Engineer: The target is a DinB-like domain-containing protein: MFKQLNWIERKFAFDFPVEIFPVIIERFRGTPARLEEMTKNLSEKILTFKPDGKWSIKEQAGHLIDLEDLGEKRLDDYLHGKEILSPADMTNKKTYEAGYNQKNINDLLKEFRTAREHLVHRLENLTKEQAAIVSVHPRLNRKMRIIDWAYFMSEHDDHHLTSIRLLKGIKV

The starting design is a 71-residue minibinder: SSSAVDGLSPEEREEIFKKTRRIFIEIVEEWERIMAGLGDEALWRLFQKAMEGMTPPEREVFLNIIDNLSI

This is the structural model for those sequences.
């Protein structure tokens, strides 16, 4: 497998019609199932292995959990007419300090699924007009509709699933 | 597997991680203070500039830290 782009190198056009939102939602809903399949029957050695500077599989799952609160806050920002979305902690302090390697993988998977299902429920009940509401992403400095934000989150999910796939292949 | 950190002691690898994470945090904080309106293309250029002064193992670890950048 050739090396994927670093996340910060990704460029996004955000030029698709709002009518593809249902397809984006199904992709977004599917991340817990894909993560569960990828982590099934992995040893603790594999799940906790940390290449230098990279997160382990457990830490990447924890990172996805940590971001669900931000996803909820940003959806609130859109719906309340905020001009700029709430910022992320760009240094990921919470993920580094949470001790995810010491946690049970099945507990992490359940926590992520529960949080993602709540956010999906909120997204799938938006009207077409709401899905087009615009705010500015503070890091990208880009106007993004809610549908663009949902797409961006789905691309980020896949970035981590790709990283997890590579870690699964490492002999430890 | 071929890696720039292969053959380094655990102590050397920890030193590299601490150094590169510190540089990462400093750059993010500087970018937030003075460059936020320029977007993440400016942030990426700051990371690239920092890497010009790094050894191969430092660059590898730094890029891995950068790849954890949030949404």
């Amino acid at each position: 497998m050739f090396k994927q782009l670093n996340w910060i190198e990704r460029k996004f056009a955000f030029d698709f019609p709002v009518e593809i939102f249902p397809v984006i939602i199904e992709r977004f809903r599917g991340t817990p199932a894909r993560l569960e399949e990828m982590t099934k029957n992995l040893s603790e050695k594999i799940l906790t292995f940390k290449p230098d500077g990279k997160w382990s599989i457990k830490e990447q799952a924890g990172h996805l959990i940590d971001l669900e609160d931000l996803g909820e806050k940003r959806l609130d920002d859109y719906l309340h007419g905020k001009e700029i979305l709430s910022p992320a902690d760009m240094t990921n302090k919470k993920t580094y300090e949470a001790g995810y390697n010491q946690k049970n993988i099945n507990d992490l998977l359940k926590e992520f699924r529960t949080a993602r299902e709540h956010l999906v429920h909120r997204l799938e009940n938006l009207t077409k007009e709401q899905a087009a509401i615009v705010s500015v992403h503070p890091r990208l400095n880009r106007k993004m509709r809610i549908i663009d934000w949902a797409y961006f989150m789905s691309e980020h999910d896949d970035h981590h699933l790709t990283s997890i796939r590579l870690l699964k292949g490492i002999k430890v | 597997s071929s890696s720039a950190v292969d053959g380094l002691s655990p102590e050397e690898r920890e030193e590299i991680f601490k150094k590169t994470r510190r540089i990462f945090i400093e750059i993010v904080e500087e970018w937030e203070r003075i460059m936020a309106g320029l977007g993440d293309e400016a942030l990426w250029r700051l990371f690239q500039k920092a890497m010009e002064g790094m050894t191969p193992p430092e660059r590898e670890v730094f890029l891995n830290i950068i790849d954890n950048l949030s949404i």

Where does it sit?

Analyst: Every structure and binding outcome here is computed, and none is measured. The binder's first helix runs past target Asp52, Gly53, Met90 and Thr91, its second meets target Ile8 and Arg139, and its third reaches target Trp55 and His159. Its tail ends among target Leu67, Leu70, Phe152 and His156. Each trial mutates the best design so far, called the reference.

Engineer: Does Leu63→Ala + Ile65→Ala + Leu69→Val weaken the interaction?

Analyst: Yes, it is predicted to weaken, so the reference stays. Binder Leu69 spans target Ile8, Met90 and Arg139, whereas the shorter valine reaches only Ile8. Ala63 loses a backbone hydrogen bond to target Asn6, although Ala65 gains one to target Gly53. Trimming these hydrophobic side chains together probably loosens the fit.

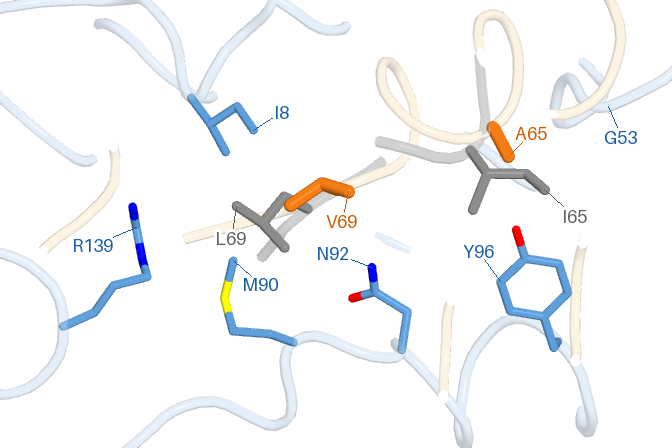
Leu69→Val and Ile65→Ala, with old side chains gray, new ones orange, and target residues including Ile8, Gly53 and Met90 blue. Only one of the repeated predictions is pictured each time, with dashes for its possible hydrogen bonds; a bond that most other predictions lack is treated as absent in the text.

Engineer: What would you anticipate from Val5→Leu + Ile27→Thr + Gly53→Asp + Asp67→Asn?

Analyst: A decline in predicted binding. Asn67 still hydrogen-bonds to target Trp7 and His159 but loses the aspartate's packing against Asn6 and His159. Leu5 touches target Asp52 as valine does, and binder positions 27 and 53 make no lasting contact. The visible losses cluster around binder position 67, but its role isn't isolated.

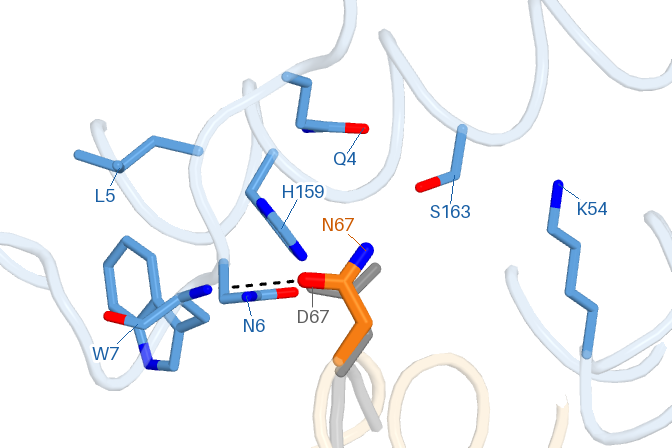
Asp67→Asn beside target Asn6, Trp7 and His159.

Engineer: Is Arg13→Lys + Arg21→Asp + Ile66→Val + Ile71→Leu an improvement or a regression?

Analyst: A predicted regression. Lys13 keeps the positive charge but not the salt bridge to target Asp52. Asp21 gives up arginine's hydrogen bond to the target Thr91 backbone and its contact with Tyr96. Leu71 still lies among hydrophobic residues, but without the backbone hydrogen bonds to target Arg74 and His137. Arginine's reach and the tail's exact fit may both matter.

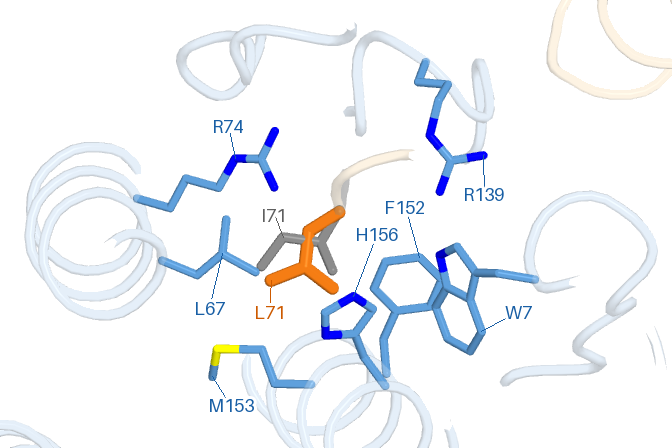
Ile71→Leu among target Leu67, Phe152, Met153 and His156.

Engineer: Good or bad for binding: Gly37→Ser + Asn68→Trp + Ile71→Glu?

Analyst: Bad, as modelled. Glu71 forms a salt bridge with target Arg74 but loses isoleucine's contacts with Leu67, Leu70, Trp149 and His156, plausibly a poor trade in a largely nonpolar pocket. Trp68 leans on target Tyr96 instead of hydrogen-bonding to it, and Ser37 loses glycine's backbone bond to target Asn141.

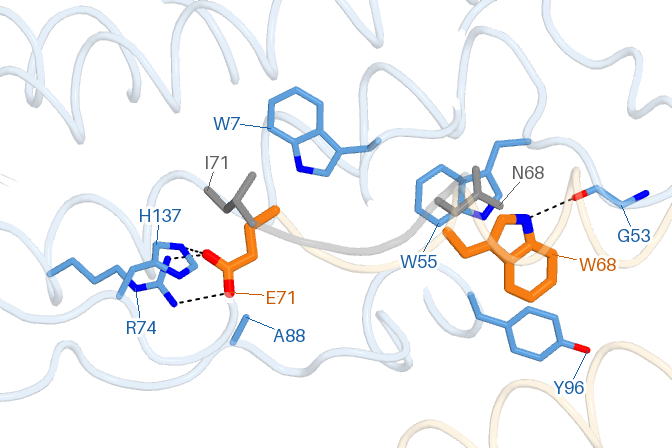
Ile71→Glu and Asn68→Trp with target Trp55, Arg74, Tyr96 and His137.

Engineer: Does Val5→Ser weaken the interaction?

Analyst: No, the predicted interaction tightens, and this becomes the reference. Valine rests against target Asp52, while serine only grazes it. A small polar residue may be a more comfortable neighbor for that carboxylate. Still, the contacts don't readily explain the gain, since binder Ile65 and Asn68 both lose their hold on target Gly53.

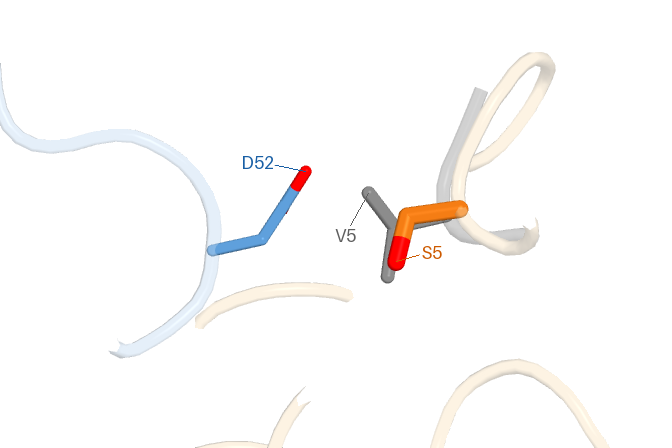
Val5→Ser next to target Asp52.

Engineer: What outcome would you expect from Ile66→Val?

Analyst: Essentially no change in predicted binding, so it isn't kept. Both branched side chains sit against target Ile8, which suggests that isoleucine's extra carbon is dispensable.

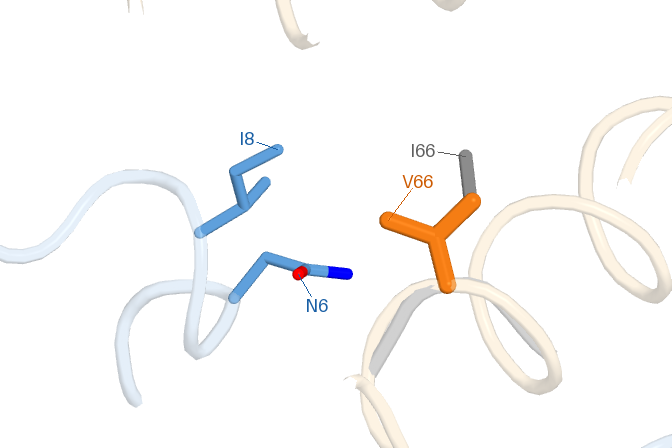
Ile66→Val near target Asn6 and Ile8.

Engineer: Is Glu14→Gln an improvement or a regression over the reference?

Analyst: Neither; it is predicted to perform on par. This first-helix position has no stable contact with the target, charged or neutral, and the reference keeps Glu14.

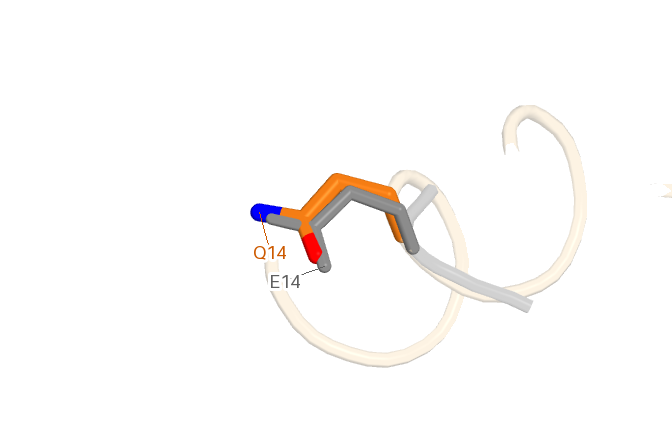
Glu14→Gln, with no target residue near enough to draw.

Engineer: Good or bad for binding: Met35→Leu + Ile66→Val + Asn68→Gln?

Analyst: Neither, by prediction, and the reference stands. The longer Gln68 adds hydrogen bonds to target Tyr96 and the backbones of Gly53 and Trp55. Meanwhile, Val66 only brushes target Ile8, and binder position 35 stays off the interface. Extra hydrogen bonds don't guarantee a better design.

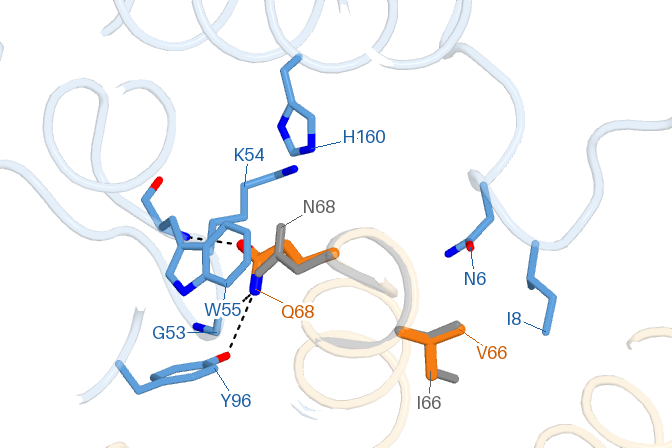
Asn68→Gln and Ile66→Val with target Ile8, Gly53, Trp55 and Tyr96.

Engineer: Does Phe17→Met + Phe47→Tyr + Asp67→Ser + Asn68→Asp weaken the interaction?

Analyst: Yes, the predicted weakening is large. Ser67 loses aspartate's bond to the target Trp7 backbone and its packing against Asn6 and His159. Met17 no longer reaches target Tyr96, while Tyr47 stays on target Ile8. Asp68 gains a salt bridge to target Lys54, which apparently cannot make up for the losses.

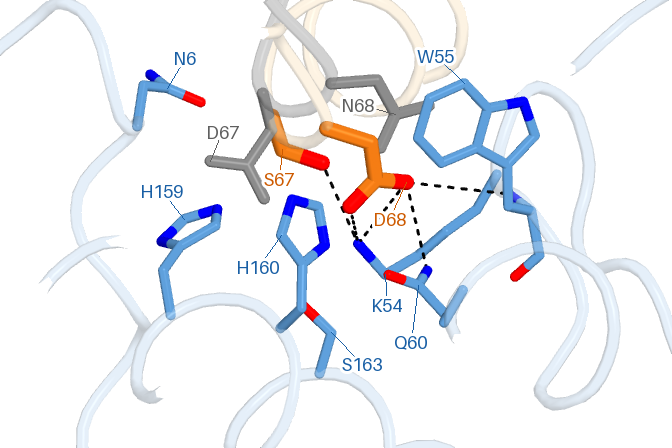
Asn68→Asp and Asp67→Ser with target Lys54, Trp55, Gln60 and His159.

Engineer: What would you anticipate from Glu41→Asn + Asn64→Val + Asp67→Val?

Analyst: A steep predicted decline, with no reliable placement of the binder. In the reference, Asn64 hydrogen-bonds to the target Asp52 backbone, and binder Asp67 to target Trp7 and His159. Valine side chains cannot make such bonds. That is a likely cause, though there are no new contacts to check.

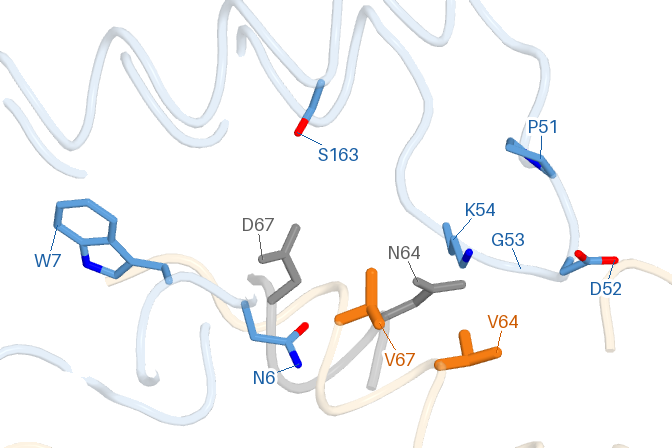
Asp67→Val and Asn64→Val near target Asn6, Trp7, Asp52 and Lys54.

Engineer: Is Phe24→Tyr + Trp31→Phe + Asn68→Gln an improvement or a regression?

Analyst: A predicted improvement, and all three mutations carry forward. Where Phe24 lies against target Thr91, tyrosine, with its added hydroxyl, hydrogen-bonds to the target Met90 backbone. The smaller Phe31 eases off target Arg139, and Gln68 again bonds to target Gly53, Trp55 and Tyr96. The earlier trial containing Gln68 comes out level, so the first-helix mutations may contribute.

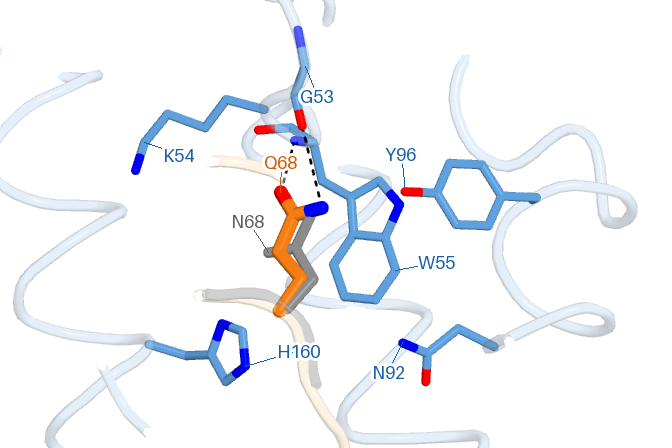
Asn68→Gln beside target Gly53, Trp55, Asn92 and Tyr96.

Engineer: Good or bad for binding: Thr20→Ala + Tyr24→Phe + Ile27→Val + Gln68→Asn?

Analyst: Bad, in the prediction. Phe24 cannot keep the hydrogen bond to target Met90, and the shorter Asn68 loses those to target Gly53, Trp55 and Tyr96. Binder positions 20 and 27 have no persistent contact either way, making the two reversions the likelier cause.

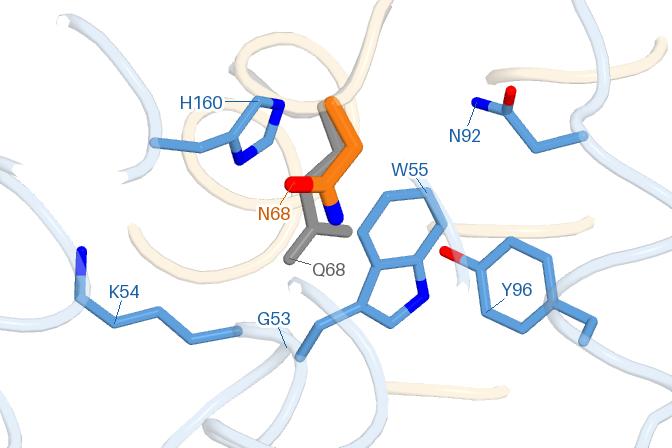
Gln68→Asn beside target Gly53, Lys54, Trp55 and Tyr96.

Engineer: Does Ser1→Met + Ile34→Gly + Asp67→Asn + Gln68→Asn weaken the interaction?

Analyst: No, the modelled interaction is essentially unaffected, and the reference holds. Binder positions 1 and 34 remain off the interface, and this time Asn67 keeps its packing against target Asn6 and His159 along with the Trp7 bond. Asn68 sheds the same bonds as in the previous trial, hinting that losing binder Tyr24 matters more there.

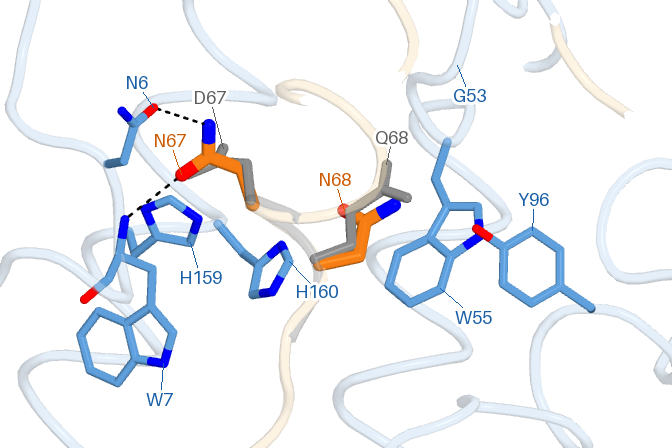
Gln68→Asn and Asp67→Asn with target Asn6, Trp7, Trp55 and His159.

Engineer: What would you expect from Phe17→Val + Tyr24→Asp + Ile66→Phe + Ile71→Thr?

Analyst: A large predicted decline, and the complex is too uncertain to read. The mutations replace the ring lying on target Gly53 and Tyr96, remove the hydroxyl bonded to target Met90, add bulk beside target Ile8, and make the tail's hydrophobic anchor smaller and polar. Any of these could contribute.

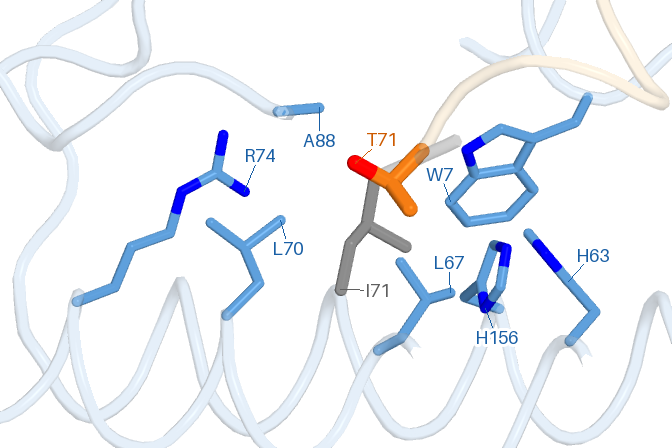
Ile71→Thr among target Leu67, Leu70, Arg74 and His156.

Engineer: Is Ala4→Ser + Ser5→Ile + Arg13→Gln + Gly37→Leu an improvement or a regression?

Analyst: A severe predicted regression. Target Asp52 loses its salt bridge with binder Arg13 and now has the binder's hydrophobic Ile5 and negative Asp6 nearby, probably poor company for a carboxylate. Leu37 also loses the backbone bond to target Asn141, as serine does there. Binder position 4 makes no lasting contact.

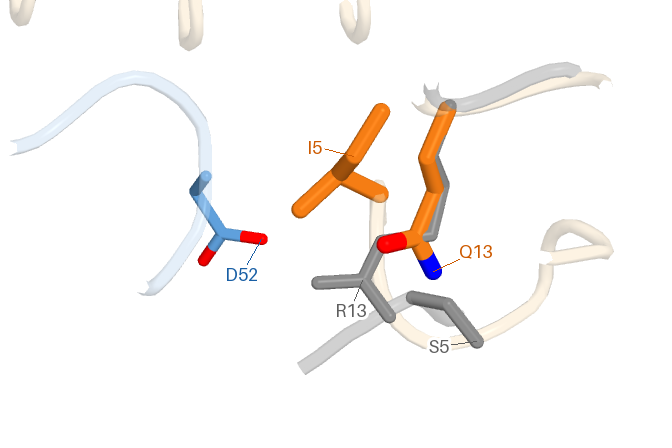
Ser5→Ile and Arg13→Gln near target Asp52, with the old binder laid onto the new pose.

Engineer: Good or bad for binding: Ser2→Pro + Ser5→Thr + Leu38→Gln + Ile66→Val?

Analyst: Good, as predicted, and all four enter the reference. Thr5 both hydrogen-bonds to target Asp52 and nestles against it, where serine hardly makes contact. Gln38 skims target Asn141, Val66 stays on target Ile8, and binder Pro2 remains clear. Elsewhere, binder Asp40 regains a backbone bond to target Arg139, and binder Glu41 forms a salt bridge with target Lys11. Threonine's pairing of hydroxyl and methyl is a plausible explanation, but it isn't tested alone.

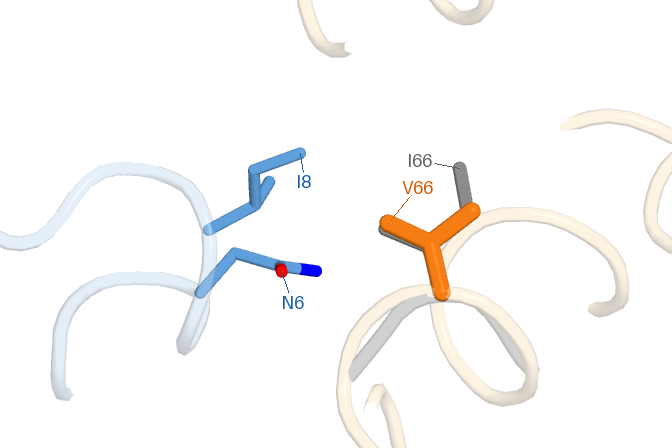
Ile66→Val beside target Asn6 and Ile8.

Engineer: Does Thr5→Val + Glu32→Asp + Gly39→Trp + Ser70→Leu weaken the interaction?

Analyst: Yes, it is predicted to weaken sharply, with no dependable bound arrangement. Val5 lacks the hydroxyl for target Asp52, and Asp32 shortens a side chain touching target Met90. In the reference, Gly39 lies close to target Leu140, and the Ser70 backbone bonds to target Trp7 and Arg139, so bulky replacements may not fit.

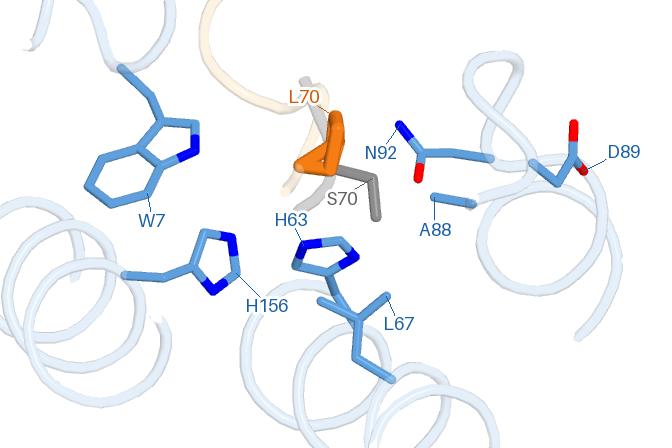
Ser70→Leu near target Trp7, His63, Asn92 and His156.

Engineer: What would you anticipate from Leu43→Gln + Asp67→Leu + Gln68→Val + Ile71→Ala?

Analyst: A large decline in predicted binding, again without a trustworthy pose. Binder positions 67 and 68 lose their hydrogen-bonding side chains, Gln43 puts a polar group where leucine meets target Ile8 and Arg139, and Ala71 probably underfills the pocket at target Leu67 and Phe152. Their individual effects can't be separated.

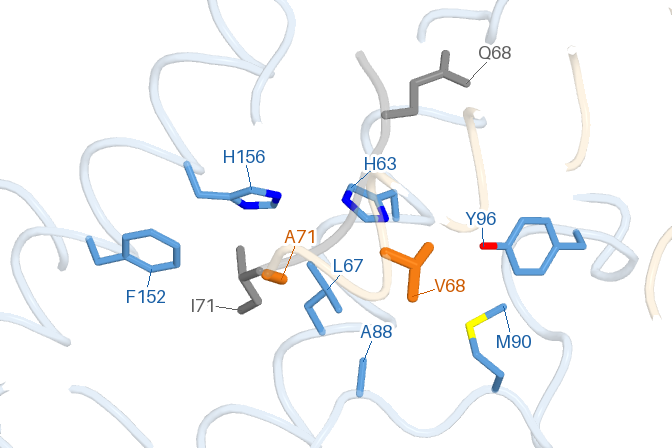
Ile71→Ala and Gln68→Val with target Leu67, Tyr96, Phe152 and His156.

Engineer: Which design comes out best?

Analyst: The one carrying Ser2→Pro + Val5→Thr + Phe24→Tyr + Trp31→Phe + Leu38→Gln + Ile66→Val + Asn68→Gln. It is predicted to bind far better than the start, with a confidently modelled interface: SPSATDGLSPEEREEIFKKTRRIYIEIVEEFERIMAGQGDEALWRLFQKAMEGMTPPEREVFLNIVDQLSI

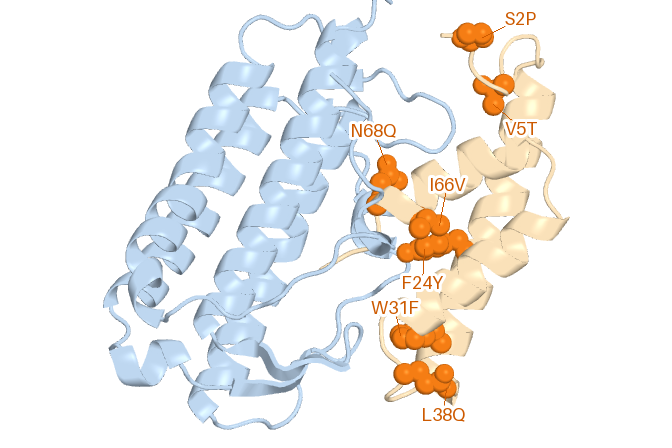
The final complex, with the target pale blue, the binder pale orange, and side chains that differ from the start as orange spheres.

Engineer: What does this target want from a binder?

Analyst: Most mutations come in groups, so the preferences are inferred. At the end of the third helix, the predictions favor polar side chains: Asp67 for target Asn6, Trp7 and His159, and Gln68 for the backbone of target Gly53 and Trp55. Asparagine is sometimes tolerated at both. Around them, they favor hydrophobic packing, with binder Leu43, Trp44, Leu69 and either valine or isoleucine at 66 surrounding target Ile8, and Ile71 filling the pocket at target Leu67, Leu70 and Phe152.

Toward the binder's N-terminus, they favor Thr5 and Arg13 as polar partners for target Asp52, and Arg21 and Tyr24 as hydrogen-bond donors to the backbone of target Thr91 and Met90. They disfavor combinations that remove those arginines, put hydrophobic residues at binder positions 64, 67 or 68, enlarge Gly37, Gly39 or Ser70, or make position 71 small or charged.